The target was a bacterial PIN-family toxin component of a toxin-antitoxin system.

Target sequence: MGKETKEGLRVVLDTNVFVSALLFRGETAKLVRWWQEGKIVPVVTGETYDELVTALKYPKFKLSAEESKAVMNEEVLPYIDVIEVTHPVKGTSPDPDDDKFLSCAVSGKTTYLVTGDKGLLSLGQYRGLRITGVREFIEKMEKK

Starting minibinder sequence: NPKVTREEAERFMVENGYSPELAREMAEAGERNGFKFEDYEPTYDMVIQLLSIFMKEVKRDER

Predicted complex (target, then binder):
């Protein structure tokens, strides 16, 4: 019987999966509930964290500065693991801007990178990291 | 296999909590950037791809 510490499944969520989970309803909102319950632990670096903060401030999402801060302080920061990049990944994903998620996932010793991006999905696996879509990930979590 | 129309994609986004206005803007961004709705099934992965395209436009317009 595991107890006490953060024992949830360590995952990286790309920025758009994070935004979808935090701001919109539907099945991606299950990710927020799962990390609040400790079933998953989202892992970020400074770079991926900053990208999320910037994304939540986009005017098209219609959050005030206070609302975006509240989302980060109340829904994200208490539940994530912030790590340093110790194993940088470069030139691996078809879009170089996506290498930061691979760097985060490898350095954070995560099991899954959850993304909707076709380029990242085309890798399938990377050094034991499973790269999955949102639907596949949710189905896997709900079956166990 | 069902092919997705833009209208069906927008409806699926609304079912997943996007406002109708945002779903329209995301679908329009997809069309402007060569997104082919008929290449997708109506899944969360489609929505995330459309969101990615939309966010790239937003970033470009801020500069």
């Amino acid at each position: 019987m595991g107890k006490e510490t953060k024992e949830g499944l360590r995952v990286v969520l790309d920025t758009n999966v994070f935004v979808s989970a935090l701001l919109f309803r539907g099945e991606t909102a299950k990710l927020v509930r799962w990390w609040q319950e400790g079933k998953i632990v989202p892992v970020v670096t400074g770079e991926t964290y900053d990208e999320l903060v910037t994304a939540l401030k986009y005017p098209k999402f219609k959050l005030s500065a206070e609302e975006s801060k509240a989302v980060m302080n109340e829904e994200v920061l208490p539940y994530i693991d912030v790590i340093e990049v110790t194993h940088p990944v470069k030139g691996t994903s078809p879009d170089p801007d996506d290498d930061k998620f691979l760097s985060c996932a490898v350095s954070g010793k995560t099991t899954y990178l959850v993304t909707g991006d076709k380029g990242l999905l085309s890798l399938g696996q990377y050094r034991g990291l499973r790269i999955t879509g949102v639907r596949e990930f949710i189905e896997k979590m709900e079956k166990k | 296999n069902p092919k997705v129309t833009r209208e069906e994609a927008e409806r699926f986004m609304v079912e997943n909590g996007y406002s109708p206005e945002l779903a329209r803007e995301m679908a329009e961004a997809g069309e402007r950037n060569g997104f082919k709705f008929e290449d997708y099934e109506p899944t969360y992965d489609m929505v995330i791809q459309l969101l990615s395209i939309f966010m790239k436009e937003v970033k470009r317009d801020e500069r």

Every structure and effect described here was predicted, and none was measured.

The first step was p.Thr43Asp, in a binder loop where the threonine only grazed target Arg135. Predicted binding under this mutation was severely impaired, and it was discarded. The variant could not be placed reliably on the target. An acid near an arginine might have seemed favorable, and the contacts did not explain the loss.

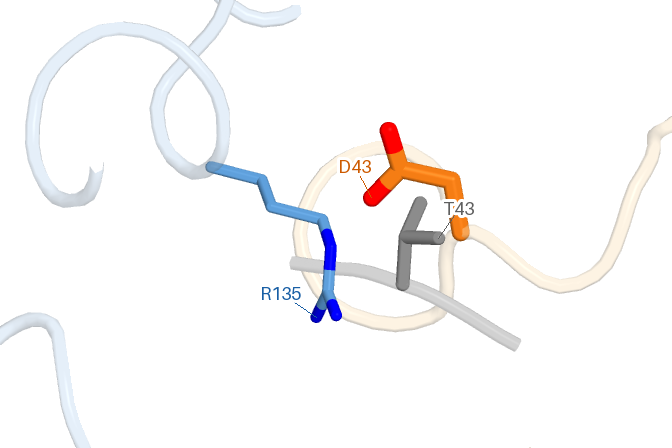
Binder p.Thr43Asp, overlaid on the earlier design's pose near target Arg135, with the old side chain gray, the new one orange and the target blue. In every panel, a dashed line is a polar contact in that particular model; a bond that most other predictions lack is treated as absent in the text.

The next step combined p.Glu25Phe and p.Leu51Pro. Glu25, in the binder's second helix, had formed a salt bridge with target Lys60, while Leu51, in the third, had rested against target Asn16, Val19 and Phe61. The pair was predicted to weaken engagement greatly and was dropped. No dependable binding mode emerged. Proline lacks the backbone NH that a helix needs, and phenylalanine cannot form a salt bridge, so either could have been responsible.

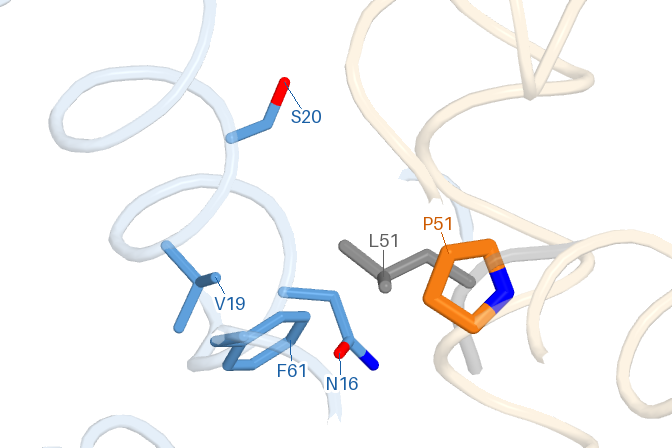
Binder p.Leu51Pro with target Asn16, Val19, Ser20 and Phe61.

The mutation p.Ser52Asp replaced a third-helix serine that lay at the edge of contact with target Asn16. Its computed binding was judged equivalent to that of the starting design, which was retained. The aspartate hydrogen-bonded to Asn16 but also approached target Asp117, so repulsion between the acids may have cancelled the gain.

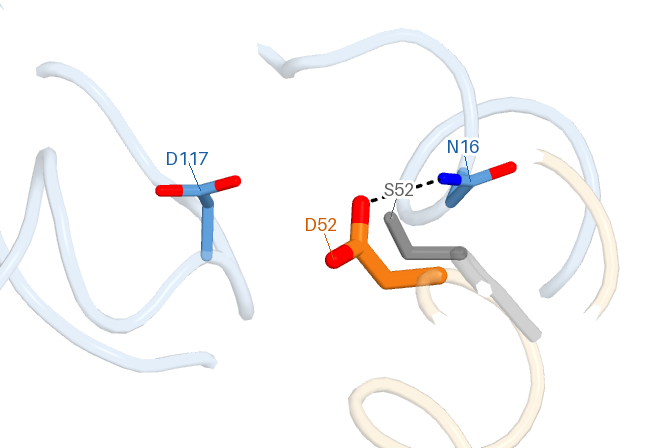
Binder p.Ser52Asp with target Asn16 and Asp117.

Two third-helix mutations followed together, p.Ile48Leu and p.Phe54Tyr. Ile48 had sat against target Asn16, Val17 and Gly116, and Phe54 against target Lys60. In terms of predicted binding, this was a large improvement, and the variant became the best design so far. Leu48 touched target Val17 and Val134, while Tyr54 lay against target Tyr58 and hydrogen-bonded to it. Binder Ser52 also settled against target Asp117, although binder Met55 lost touch with target Ala55. A better nonpolar fit or the added hydroxyl could have helped, and this step could not separate them.

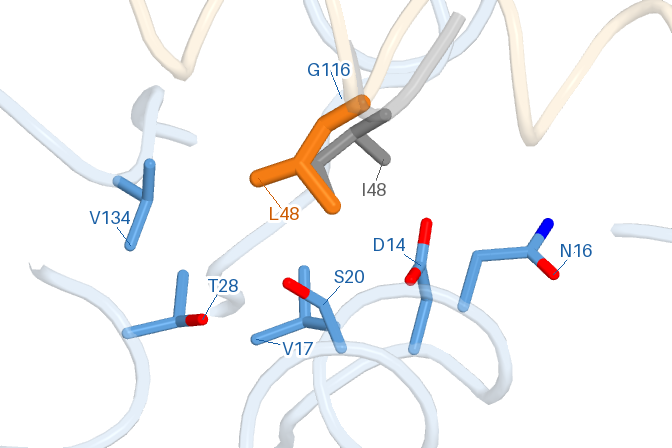
Binder p.Ile48Leu with target residues including Asn16, Val17, Gly116 and Val134.

On that background came p.Leu51Phe with p.Met55Gln. Both original third-helix residues had contacted target Asn16 and Phe61, and Met55 had also reached target Tyr58. Modelled binding was greatly impaired, and neither mutation was kept. The position of the bound variant was uncertain. The rigid ring may have crowded the site, or the polar glutamine may have been a poor partner for its aromatic residues.

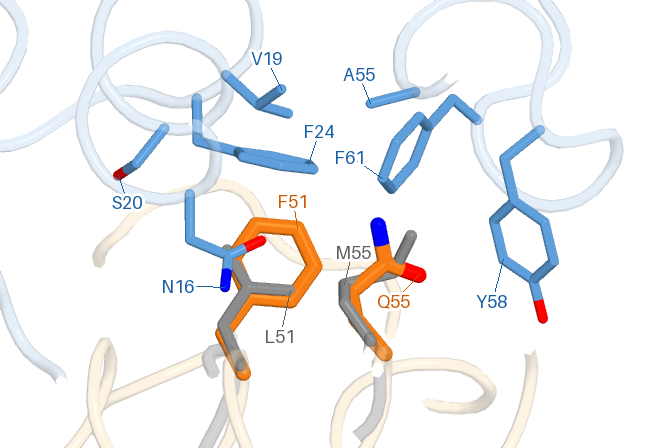
Binder p.Leu51Phe and p.Met55Gln with target residues including Asn16, Tyr58 and Phe61.

The mutation p.Ser52Asp was then tried on the best design so far, where the serine touched target Asp117 and hydrogen-bonded to it. Engagement was expected to weaken, and the serine stayed. The aspartate again bonded to target Asn16 and brought its negative charge close to Asp117. The earlier neutral result plausibly differed because the serine then had no bond with Asp117 to give up.

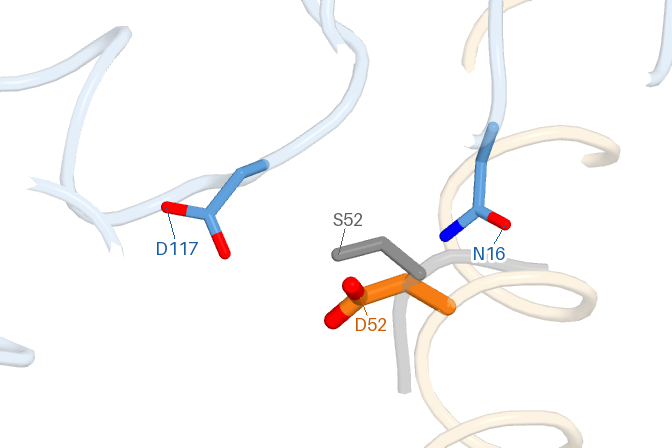
Binder p.Ser52Asp beside target Asn16 and Asp117.

Next, p.Leu48Ile reverted the residue lying against target Val17 and Val134, leaving binder Tyr54 in place. Its predicted binding was judged worse than that of the best design so far, so leucine was retained. Isoleucine touched Val17 and Gly116 but missed Val134. Binder Ser52 also lost its hold on target Asp117, and binder Met55 left target Asn16. This isolated a contribution from Leu48, whose branch point, farther from the backbone, probably let the helix seat better.

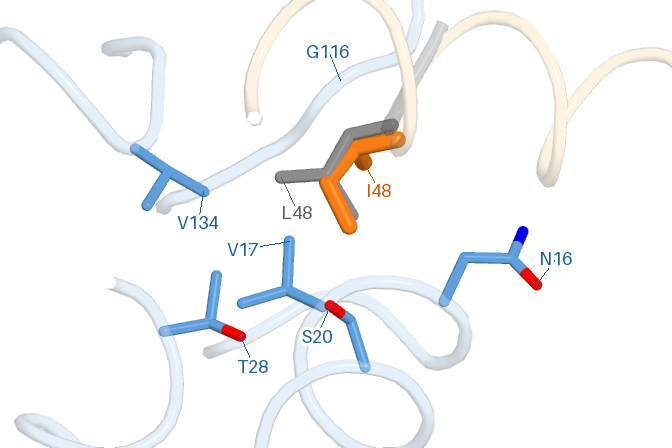
Binder p.Leu48Ile with target residues including Val17, Gly116 and Val134.

The mutation p.Glu25Asp shortened the second-helix acid that leaned on target Lys60 and formed a salt bridge with it. For computed binding, this was neither a gain nor a loss, and it was not adopted. Aspartate kept the salt bridge without the packing, and binder Tyr44 gained a hydrogen bond to target Ser20. The exact length of the acid seemed to matter little.

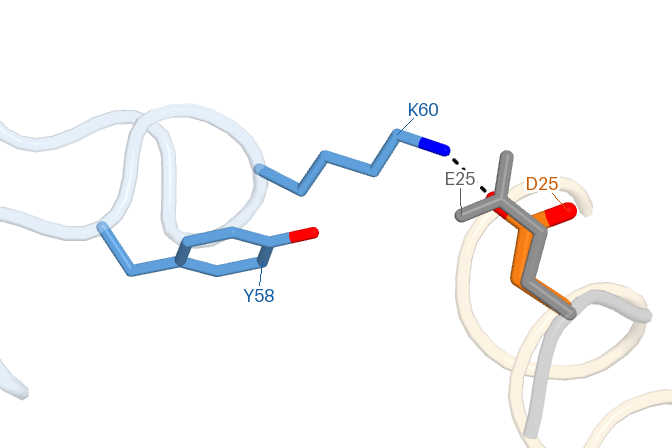
Binder p.Glu25Asp with target Tyr58 and Lys60.

With p.Gln49Ser, a third-helix glutamine that only brushed target Gly116 and Lys118 was made smaller. Predicted binding improved, and this became the best design so far. Serine made equally faint contact, but binder Tyr40 regained the hydrogen bond and packing with Lys118 seen in the starting design. Removing bulk may have let nearby groups settle, although the contacts at position 49 itself offered no explanation.

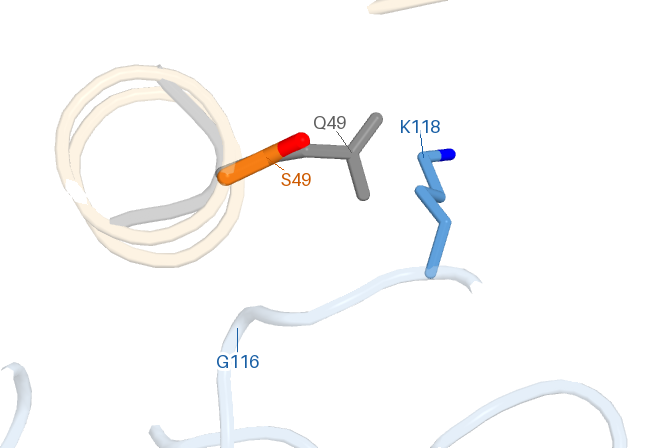
Binder p.Gln49Ser with target Gly116 and Lys118.

The mutation p.Ser52Asp was next applied alongside Ser49, with Ser52 still touching and hydrogen-bonding to target Asp117. Engagement was predicted to suffer, and the mutation was rejected. The aspartate pressed against Asp117 and also lay near target Asp14. Exchanging a hydrogen-bond donor for a negative charge in this acidic patch was the likely cost.

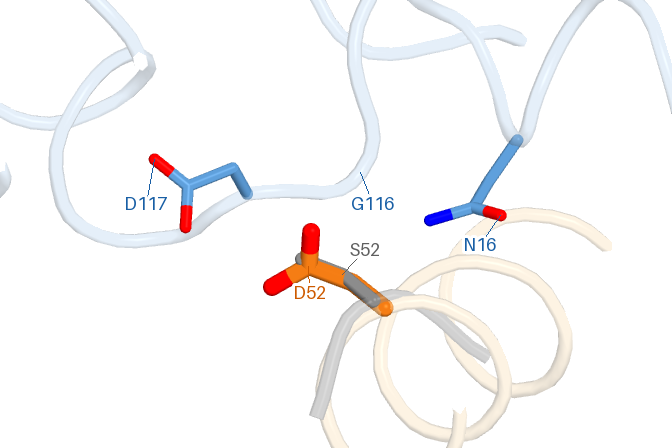
Binder p.Ser52Asp with target Asn16, Gly116 and Asp117.

Another step paired p.Glu25Phe with p.Lys56Pro. Glu25 had been paired with target Lys60, and Lys56, in the third helix, had formed salt bridges with target Asp95, Asp98 and Asp117. Modelled binding was judged far worse, and the best design so far stood. No trustworthy complex was obtained. Both mutations removed a complementary charge, and proline could also have distorted the helix, so their shares of the loss were unknown.

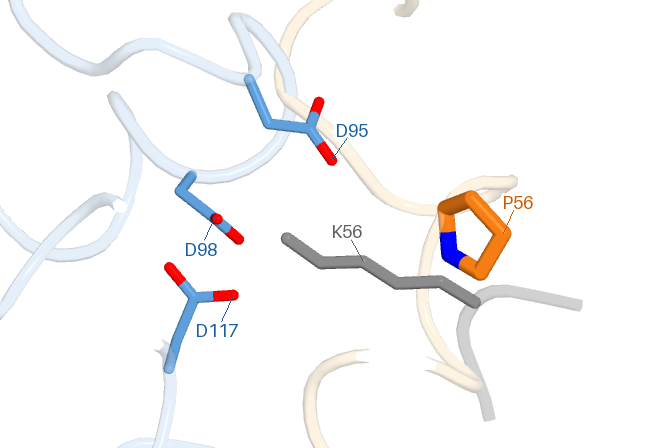
Binder p.Lys56Pro, overlaid on the earlier design's pose, with target Asp95, Asp98 and Asp117.

Near the start of the binder's third helix, p.Tyr44Glu replaced a tyrosine that rested on target Thr28 and hydrogen-bonded to the backbone of target Arg25. In predicted binding, it improved on the best design so far and was carried forward. Glutamate nestled against target Gly26, Glu27 and Thr28, hydrogen-bonding to the backbone of the latter two and to the Thr28 side chain. These residues lay at the start of a target helix, where exposed NH groups probably suited a carboxylate. Elsewhere, binder Asn16 gained contact with target Arg25 and binder Leu48 with target Asn16, while binder Leu22 left target Phe24 and binder Met55 left target Asn16.

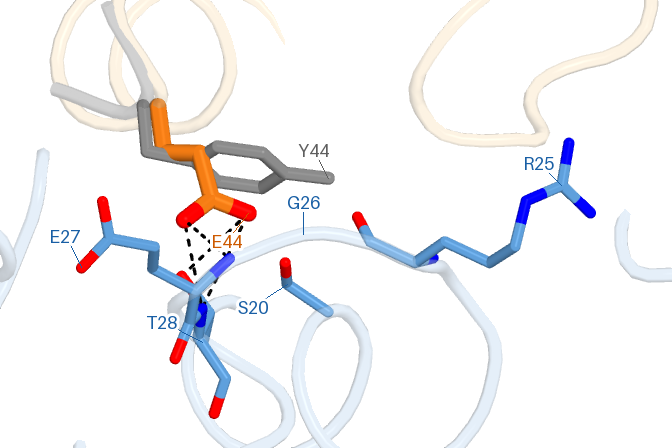
Binder p.Tyr44Glu with target Ser20, Arg25, Gly26, Glu27 and Thr28.

The reversion p.Tyr54Phe removed the hydroxyl from the ring that lay against target Tyr58 and hydrogen-bonded to it. Computed binding was preserved, and Tyr54 stayed. Phenylalanine still rested on Tyr58, suggesting that the hydrogen bond added little. Together with the reversion at position 48, this pointed to Leu48 as the likelier source of the earlier joint gain.

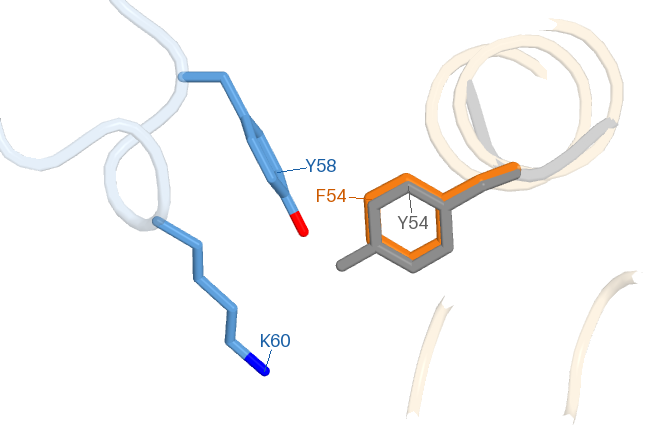
Binder p.Tyr54Phe with target Tyr58 and Lys60.

The mutation p.Met55Ile altered the third-helix residue contacting target Tyr58 and Phe61. It was expected to impair engagement and was set aside. Isoleucine kept Tyr58 but no longer reached Phe61. Binder Asp45 gained contact with target Val134, while binder Glu25 stopped leaning on target Lys60. Methionine's long, flexible, nonpolar chain probably spanned the aromatic pair better than a short branched one.

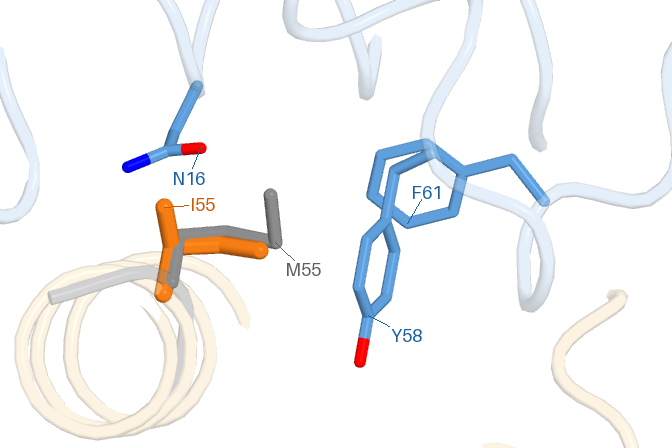
Binder p.Met55Ile with target Asn16, Tyr58 and Phe61.

Farther along that helix, p.Lys59Ser replaced a lysine that formed a salt bridge with target Glu51. Predicted binding was judged equivalent, and the lysine was retained. Serine made no lasting contact with the target. The bridge apparently contributed little, as is common for charge pairs exposed to water.

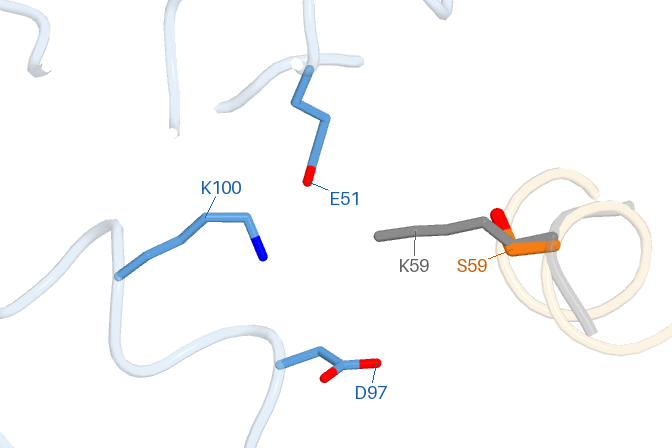
Binder p.Lys59Ser with target Glu51, Asp97 and Lys100.

In the loop after the binder's first helix, p.Tyr18Phe changed a ring that rested on target Phe24. Modelled binding neither gained nor lost, so the best design so far was unchanged. Phenylalanine kept the contact, suggesting that the hydroxyl was dispensable. Binder Glu44 also lost its interactions with target Thr28, which implied that these were not essential.

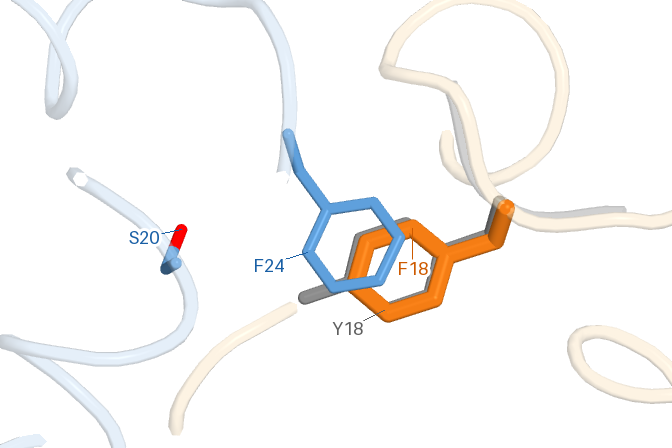
Binder p.Tyr18Phe with target Ser20 and Phe24.

The mutation p.Leu22Trp enlarged a second-helix residue that touched target Phe61. Predicted binding was impaired, and leucine was kept. Tryptophan reached target Phe24, Tyr58, Lys60 and Phe61, and binder Tyr54 gained contact with Lys60. However, binder Glu21 lost its salt bridge to Lys60, binder Glu25 stopped leaning on that lysine, and binder Asn16 lost its packing with target Arg25. The large ring may have disturbed more useful interactions than it added.

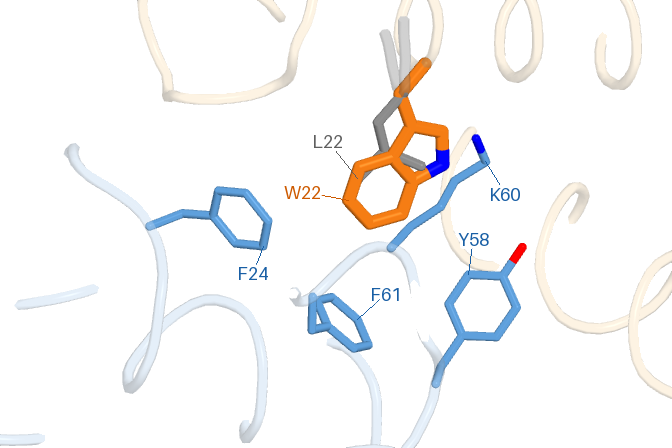
Binder p.Leu22Trp with target Phe24, Tyr58, Lys60 and Phe61.

With p.Tyr40Gln, a binder loop residue lying against target Lys118 lost its ring. Engagement was predicted to stay about the same, and the mutation was not adopted. Glutamine only skimmed Lys118. That packing therefore seemed minor here, which weakened it as an explanation for the gain from Ser49.

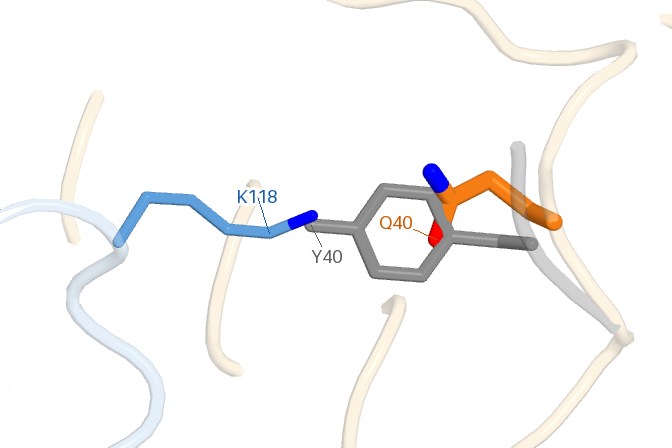
Binder p.Tyr40Gln with target Lys118.

The best design overall carried p.Tyr44Glu, p.Ile48Leu, p.Gln49Ser and p.Phe54Tyr. Its predicted binding was far better than that of the starting design, and its interface was modelled with confidence.

Final sequence: NPKVTREEAERFMVENGYSPELAREMAEAGERNGFKFEDYEPTEDMVLSLLSIYMKEVKRDER

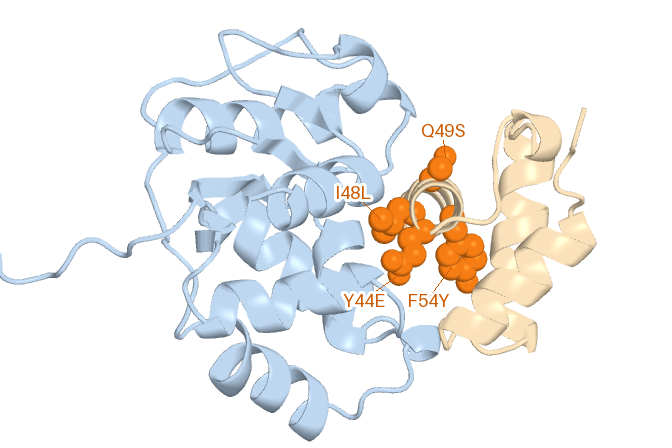
The whole final complex, with the target pale blue, the binder pale orange and side chains that differ from the start as orange spheres.

The predictions favored an interface carried mainly by the binder's third helix. Its nonpolar face was best served by leucine at 48 against target Val17 and Val134, and methionine at 55 across target Tyr58 and Phe61, with Leu51 beside Phe61 and either Tyr or Phe at 54 against Tyr58. Around these, the models preferred glutamate at 44 for the target backbone near Glu27, a small serine at 49, and serine at 52 as a donor to target Asp117. Binder Lys56 complemented the target's aspartate cluster, and either acid at 25 paired with target Lys60, although neither charge was removed on its own. The hydroxyls at binder positions 18 and 54, the ring at 40 and the lysine at 59 each appeared dispensable.

The predictions disfavored aspartate at binder position 43, aspartate at 52 once the serine engaged Asp117, isoleucine at 48 or 55, and tryptophan at 22. Prolines in the third helix, Phe25, Phe51 and Gln55 appeared only in paired mutations with much weaker predicted binding, so they warranted caution without individual blame.